A binder for the DUF3168 domain-containing protein of Gottschalkiaceae bacterium SANA faces a mixed chemical problem. The site, a helix and its neighbouring strands, sets a small nonpolar patch among many glutamates, so covering the hydrophobic side chains also means accommodating the charges around them.

The target sequence is MIKEIQGAIFQALSNDETLIRKVKSITDYLPGEEEQEFPFLVIGDLQFTPRNTFGSRGKEGSIALQVFSKYDGKLELMEIEAEIERILETVSVPALGFFNLEVEDELFSEDEKDQTFQLDLRCRVAGEG

The starting design, a 63-residue minibinder, is SLPPFEDPEDLFDEIIRRAGDDPAEAMRELLAYDYEHGISPDEAFELAQRLLRAVRERRRARR

Structure prediction before any mutation:
């Protein structure tokens, strides 16, 4: 169940033609500095608290997404965030039936030394069984 | 591409007109404008937040 949701999110993001033109890589790990090409997206692990909201034993979870950019300011990150939100609306896992994905929290940060802007997204995962 | 606007409200209105209820399209338009003409980072962020709020509200109203 957890791997299916994470896998579905990863596939939806990685298969979207608009997003893959905008980001240089989508990975489930932070690339080494020499391999980083900006902008890039990192998909974290799904974490959850058990509830009866998925299948016969529903769950509520959270997944982190990180976006890194060298475009001056927040606009490139915000545009990529909007694309992510669009794509997340399309995600489904047949075994789960209906569930919702939505960006719950966002945090912008800046590494002035490297002139790198970062967006951390926390996406809520909730379904009904 | 959009021409330069002297009044930020004219830019806002034109992007809303083009994007309708699609937040990603609104941000594509704003990013393209900033890339071509330049907006100060703080003003760009405020405009982006206003655009997203307005377009998302339209999207919810149509659902």
């Amino acid at each position: 169940m957890i791997k299916e949701i994470q896998g579905a999110i990863f596939q939806a993001l990685s298969n979207d033609e608009t997003l893959i033109r905008k980001v240089k890589s989508i990975t489930d790990y932070l690339p080494g500095e020499e391999e980083q090409e900006f902008p890039f997206l990192v998909i974290g692990d799904l974490q959850f608290t058990p509830r009866n909201t998925f299948g016969s034993r529903g769950k509520e979870g959270s997944i982190a997404l990180q976006v890194f950019s060298k475009y001056d300011g927040k606009l490139e990150l915000m545009e990529i965030e909007a694309e992510i939100e669009r794509i997340l609306e399309t995600v489904s896992v047949p075994a789960l039936g209906f569930f919702n994905l939505e960006v719950e929290d966002e945090l912008f940060s800046e590494d002035e030394k490297d002139q790198t802007f970062q967006l951390d997204l926390r996406c809520r995962v909730a379904g009904e069984g | 591409s959009l021409p330069p606007f002297e009044d930020p409200e004219d830019l806002f209105d034109e992007i809303i007109r083009r994007a309708g209820d699609d937040p990603a399209e609104a941000m594509r338009e704003l990013l393209a404008y900033d890339y071509e003409h330049g907006i100060s980072p703080d003003e760009a962020f405020e405009l982006a937040q206003r655009l997203l709020r307005a377009v998302r509200e339209r999207r919810r109203a149509r659902r």

Binder helices 2 and 3 initially cover target L75, M78 and A82, while binder arginines pair with target E83, E85 and E89. Each variant carries substitutions in the binder and is compared with the baseline, the best design so far. All structures and binding effects are computed, and none is measured.

## Variant 1

With P23→Q, R28→E and Q49→R, the binder is expected to bind much less tightly. Binder P23 and Q49 only graze target A82 and M78, respectively, while R28 pairs with target E83 but lies near the like-charged R86. The variant has no reliable pose, so no new contacts reveal the cause. The starting design remains the baseline.

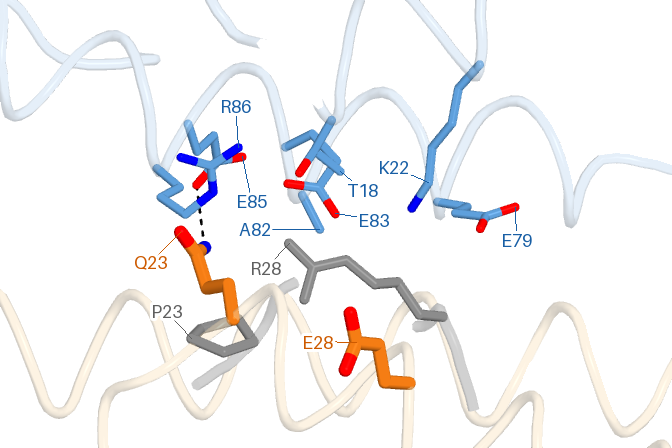
P23→Q and R28→E near target A82, E83 and R86, with old side chains gray, new ones orange and target residues blue. These views use one predicted model apiece and draw its polar contacts as dashes; the description keeps to bonds found in a majority of the models.

## Variant 2

Given M27→Y, D34→T and R56→H, the model would expect greatly diminished binding. In the baseline, M27 lies against target M78, E79 and A82, D34 hydrogen-bonds to target Y71, and R56 pairs with target E85. No dependable pose emerges. Tyrosine may fit poorly in place of a flexible methionine, and the shorter, mostly neutral histidine is unlikely to preserve the salt bridge.

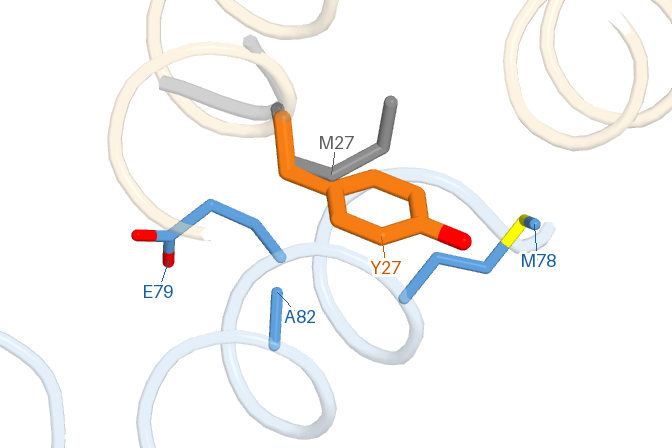
M27→Y, laid onto the baseline pose, beside target M78, E79 and A82.

## Variant 3

If the binder receives A24→V, R28→E and R59→Y, it is predicted to bind more strongly. Valine keeps alanine's contacts with target A82 and E83 and extends to R86. Binder E28 makes no steady contact, giving up the salt bridge to target E83 but also the likely repulsion from R86. Y59 rests against target E89 instead of pairing with it, and binder R60 gains a hydrogen bond to the backbone of target V103.

Fuller packing and reduced repulsion may both contribute. R28→E also appears in variant 1, so it is evidently not damaging in every context. All three substitutions enter the baseline.

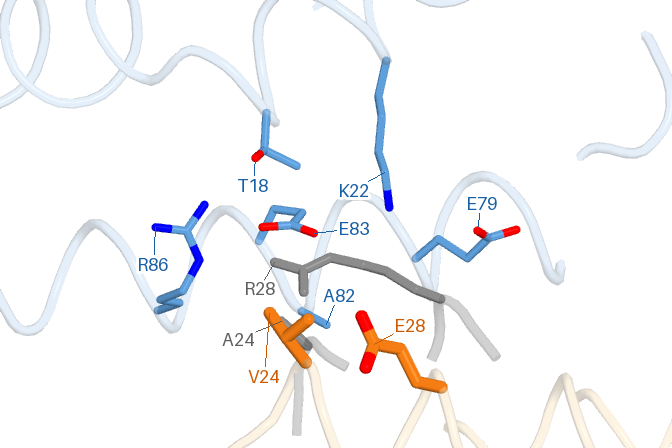
A24→V and R28→E near target A82, E83 and R86.

## Variant 4

What is modeled here is F45→L, R56→E and Y59→F, and the combination appears to impair binding severely. Baseline F45 covers target K74, M78 and F108, and Y59 touches target E89. R56 now bridges target E81, E85 and E106 and lies against V103. The variant cannot be placed with confidence, plausibly because glutamate brings negative charge into that acidic cluster.

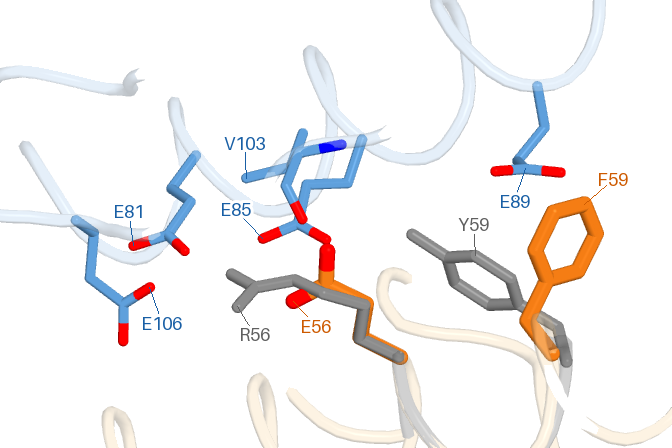
R56→E and Y59→F, laid onto the baseline pose, near target E81, E85, E89 and E106.

## Variant 5

Against the target, the form with P23→K, D42→V and Q49→V is predicted to perform far worse than the baseline. Lysine keeps proline's contacts with target A82 and E85, leaves R86 and gains a salt bridge to E89. V42 loses a faint contact with target K74, while V49 settles against target M78. Elsewhere, binder M27 loses target M78 and E79, and binder A44 loses target L75. The new ion pair apparently cannot offset the loosened central packing.

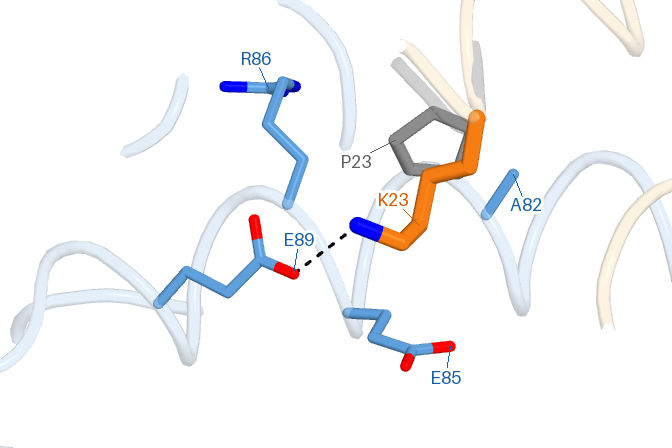
P23→K among target A82, E85, R86 and E89.

## Variant 6

With A44→F, R53→Y and R56→Y, the binder is expected to bind far less tightly, and its position becomes uncertain. Baseline A44 sits against target L75, where a phenyl ring may lack room. R53 pairs with target E106, as R56 does, so the tyrosines remove positive charge from an area that probably needs it.

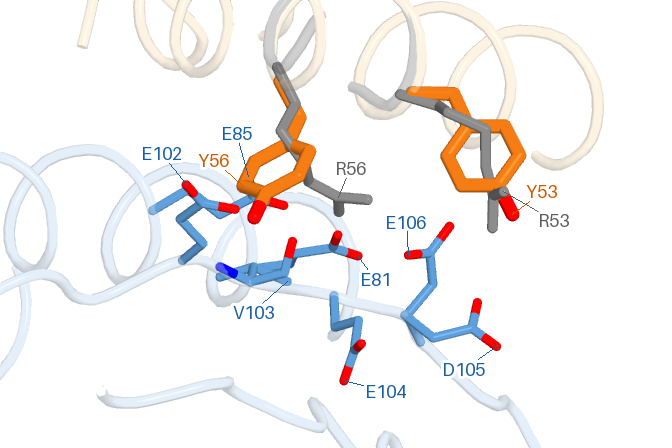
R53→Y and R56→Y, laid onto the baseline pose, near target E81, E85 and E106.

## Variant 7

Given L31→A, D42→N and F45→L, the model would expect essentially unaltered binding. Leucine preserves phenylalanine's contacts with target K74, M78 and F108, so an aromatic ring seems dispensable, and F45→L is unlikely to explain variant 4 by itself. A31 only brushes target L75 and E79, whereas L31 rests on E79, and N42 turns a faint contact with target K74 into a hydrogen bond. Small gains and losses may cancel, and the baseline stands.

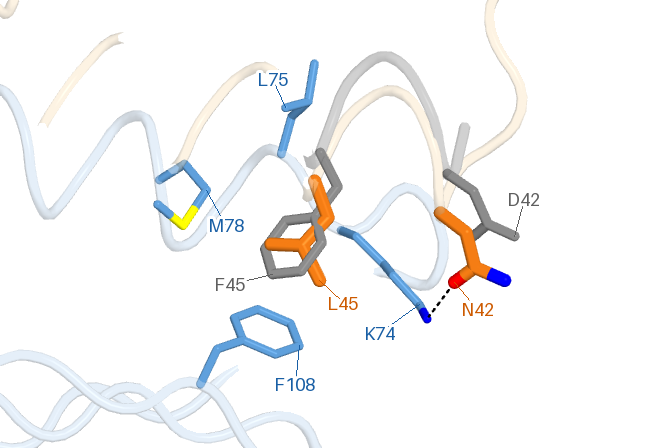
F45→L and D42→N beside target K74, M78 and F108.

## Variant 8

If the binder receives F45→Y, Q49→N and R63→E, it is predicted to bind about as strongly. Tyrosine retains target K74 and M78 but loses F108, N49 remains marginal, and E63 gives up the salt bridge to target E89. The pose shifts, pairing binder E28 with target K22 and separating binder R53 from target E106. The terminal arginine thus seems expendable in this arrangement. None of these substitutions is kept.

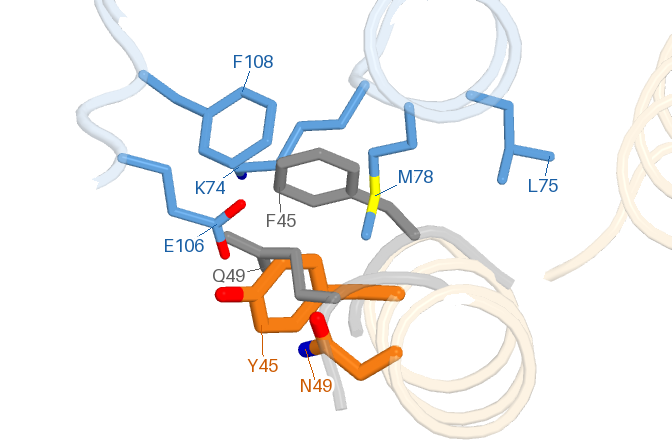
F45→Y and Q49→N near target K74, M78, E106 and F108.

## Variant 9

The case modeled is M27→K, F45→K and R56→D, which appears to weaken binding greatly and yields no trustworthy pose. Binder M27 and F45 both cover target M78 in the baseline, and lysines there would probably pay to bury their charges. Aspartate at 56 would also face the target glutamates that arginine complements.

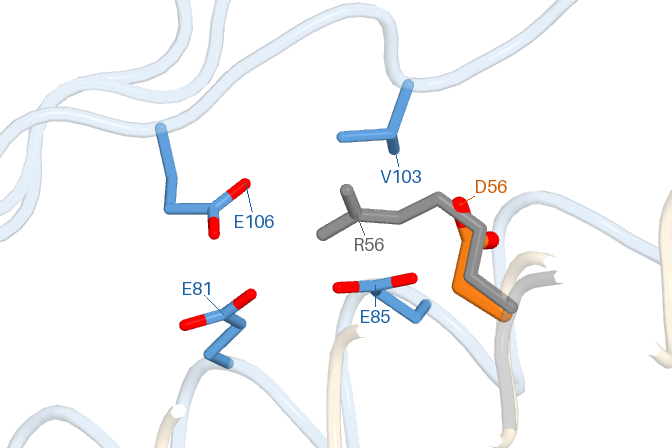
R56→D, laid onto the baseline pose, near target E81, E85, V103 and E106.

## Variant 10

The form with M27→D, F45→D and Q49→W is predicted to perform far worse than the baseline, with no well-defined placement. Short, charged aspartates are poor replacements for the side chains covering target M78, and D27 would lie near target E79. Tryptophan adds bulk where Q49 only skims target M78 and F108. Binder R56 is retained, so it evidently cannot secure the interface alone.

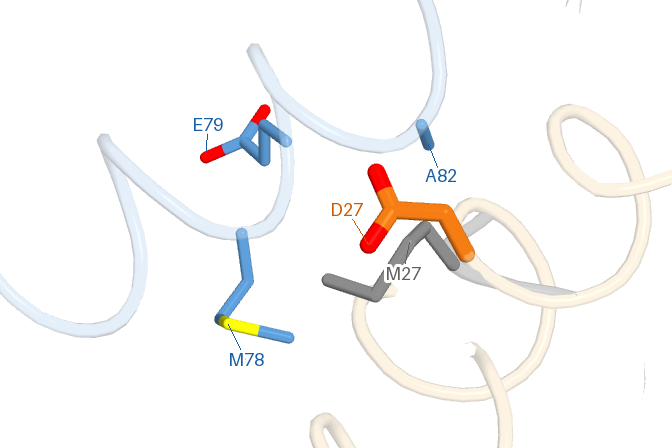
M27→D, laid onto the baseline pose, beside target M78, E79 and A82.

## Variant 11

With V24→L, L52→P and R56→D, the binder is expected to bind much less tightly. No credible pose results, and several causes are possible. Leucine may crowd valine's place against target A82, E83 and R86. Proline removes the side chain lying on target M78, E81 and A82 and probably distorts binder helix 3, while aspartate again reverses the charge at 56.

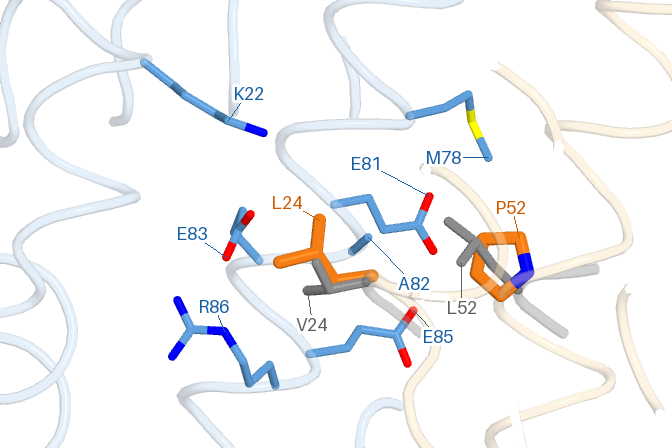
V24→L and L52→P, laid onto the baseline pose, near target M78, E81, A82 and R86.

## Variant 12

Given L31→K, A44→E and R56→H, the model would expect sharply diminished binding, and it finds no convincing pose. Lysine could in principle pair with target E79, which L31 touches. However, glutamate at 44 would bring a charge against the nonpolar target L75, and histidine probably lacks the reach and charge for the glutamates around binder position 56.

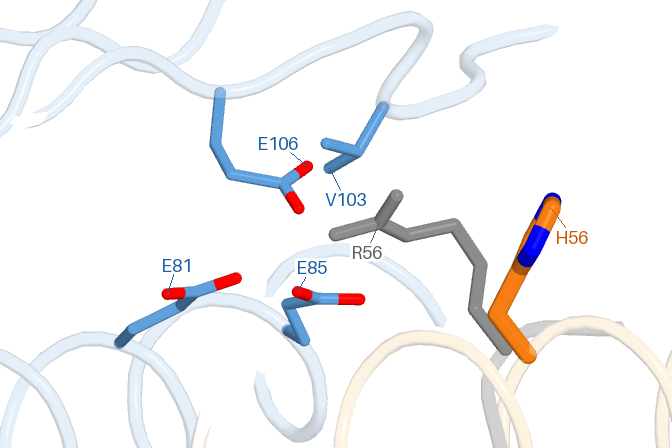
R56→H, laid onto the baseline pose, near target E81, E85, V103 and E106.

## Variant 13

If the binder receives V24→R, Q49→I and R60→M, it is predicted to bind far less strongly, without a settled pose. Arginine at 24 may be too large for valine's site and may repel target R86. Methionine cannot reproduce the side-chain hydrogen bonding available to R60, which contacts the backbone of target V103. The effect of replacing the marginal binder Q49 is unclear.

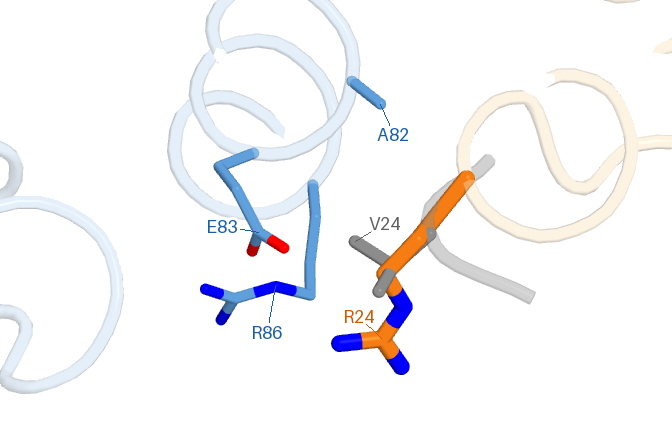
V24→R beside target A82, E83 and R86.

## Variant 14

What is modeled here is D34→M, P41→E and Y59→R, and the combination appears to enhance binding. Methionine rests on target L75, which aspartate only grazes, plausibly extending the nonpolar interface. E41 lightly touches target D72, where proline has no steady contact. The restored R59 replaces tyrosine's packing with a salt bridge to target E89 and a hydrogen bond to the backbone of E85, and binder R60 gains a salt bridge to target E102. The contributions cannot be separated, and all three substitutions pass into the baseline.

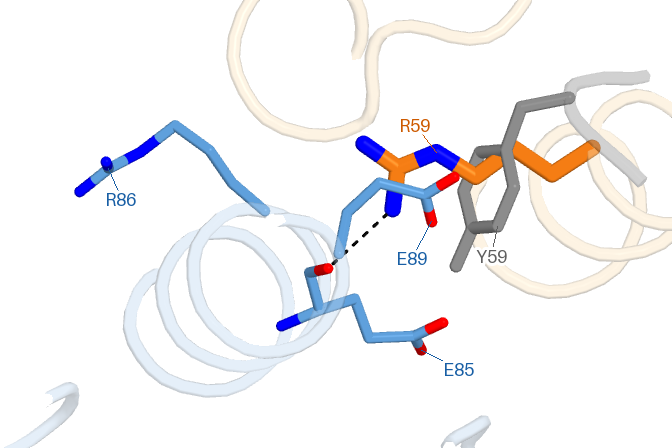
Y59→R near target E85, R86 and E89.

## Variant 15

The form with V24→A, E46→D and A54→R is predicted to perform worse than the new baseline. Alanine keeps target E83 and R86 but loses A82, while binder positions 46 and 54 make no steady contact before or after. Binder E41 gains target Y71 and L75, but binder P23, L31 and D42 lose target A82, L75 and K74, respectively. The result is consistent with valine filling its site better, although indirect effects remain possible.

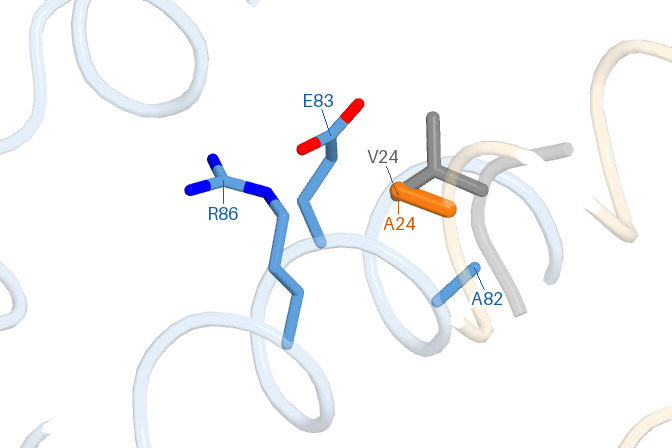
V24→A beside target A82, E83 and R86.

## Variant 16

With V24→Y, A48→I and R56→M, the binder is expected to bind far less tightly and cannot be positioned reliably. Tyrosine and isoleucine enlarge small side chains that already touch target A82 and M78, respectively, and may hold the helices away. Methionine has much of arginine's length but no charge to offer target E81, E85 and E106.

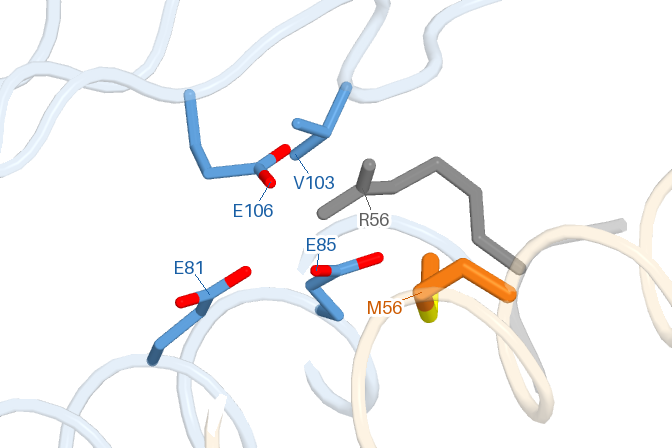
R56→M, laid onto the baseline pose, near target E81, E85, V103 and E106.

## Variant 17

Given F45→W, R56→N and R59→K, the model would expect greatly diminished binding. Tryptophan still covers target K74, M78 and F108, and lysine keeps the salt bridge to target E89, though not the backbone hydrogen bond to E85. Asparagine trades the salt bridges of R56 for a hydrogen bond to target E85. The pose shifts, and binder P23, M27 and L31 lose target A82, E79 and L75, respectively. The missing charge at 56 is a likely cause, though the larger ring may contribute.

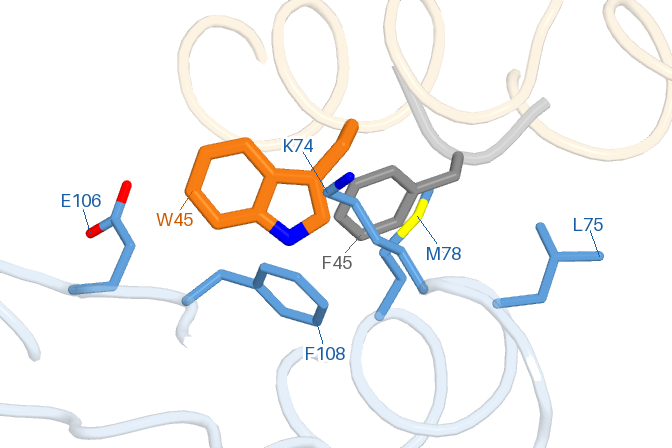
F45→W beside target K74, M78 and F108.

## What the predictions favor

The best design is variant 14, which carries A24→V, R28→E, D34→M and P41→E relative to the start. It has a confidently modeled interface and is predicted to bind far better than the starting design.

Its sequence is SLPPFEDPEDLFDEIIRRAGDDPVEAMEELLAYMYEHGISEDEAFELAQRLLRAVRERRRARR

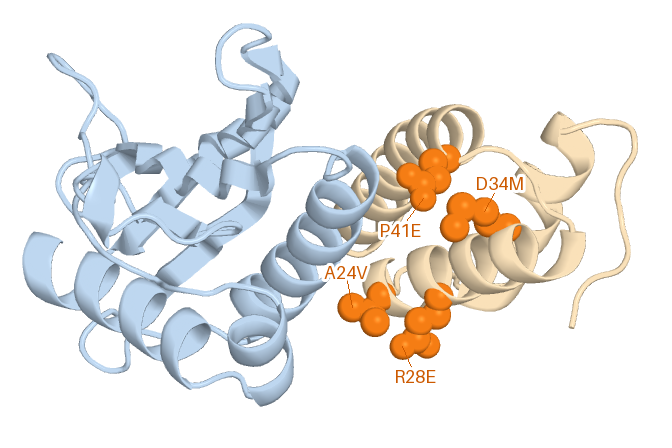
The final complex, with the target pale blue, the binder pale orange and side chains that differ from the start as orange spheres.

Because substitutions always come in groups, preferences at single positions are inferences. The predictions favor a nonpolar centre, with binder M27, F45, A48 and L52 around target M78, and binder L31, M34 and A44 on target L75. Position 45 appears to tolerate leucine or tyrosine. Position 24, against target A82, favors the compact valine, while 44 and 48 seem best left small.

The acidic border favors long, positive side chains on binder helix 3. R56, facing target E81, E85 and E106, is the clearest case, since every variant replacing it is predicted to bind far worse. Binder R53, R59 and R60 extend this pairing to target E106, E89 and E102, although position 59 also accommodates tyrosine.

The predictions argue against charges in the nonpolar centre, large side chains at 24, 44 and 48, proline within helix 3, and acidic or neutral residues at 56. An added peripheral salt bridge appears to be worth little if the packing over target L75 and M78 is lost.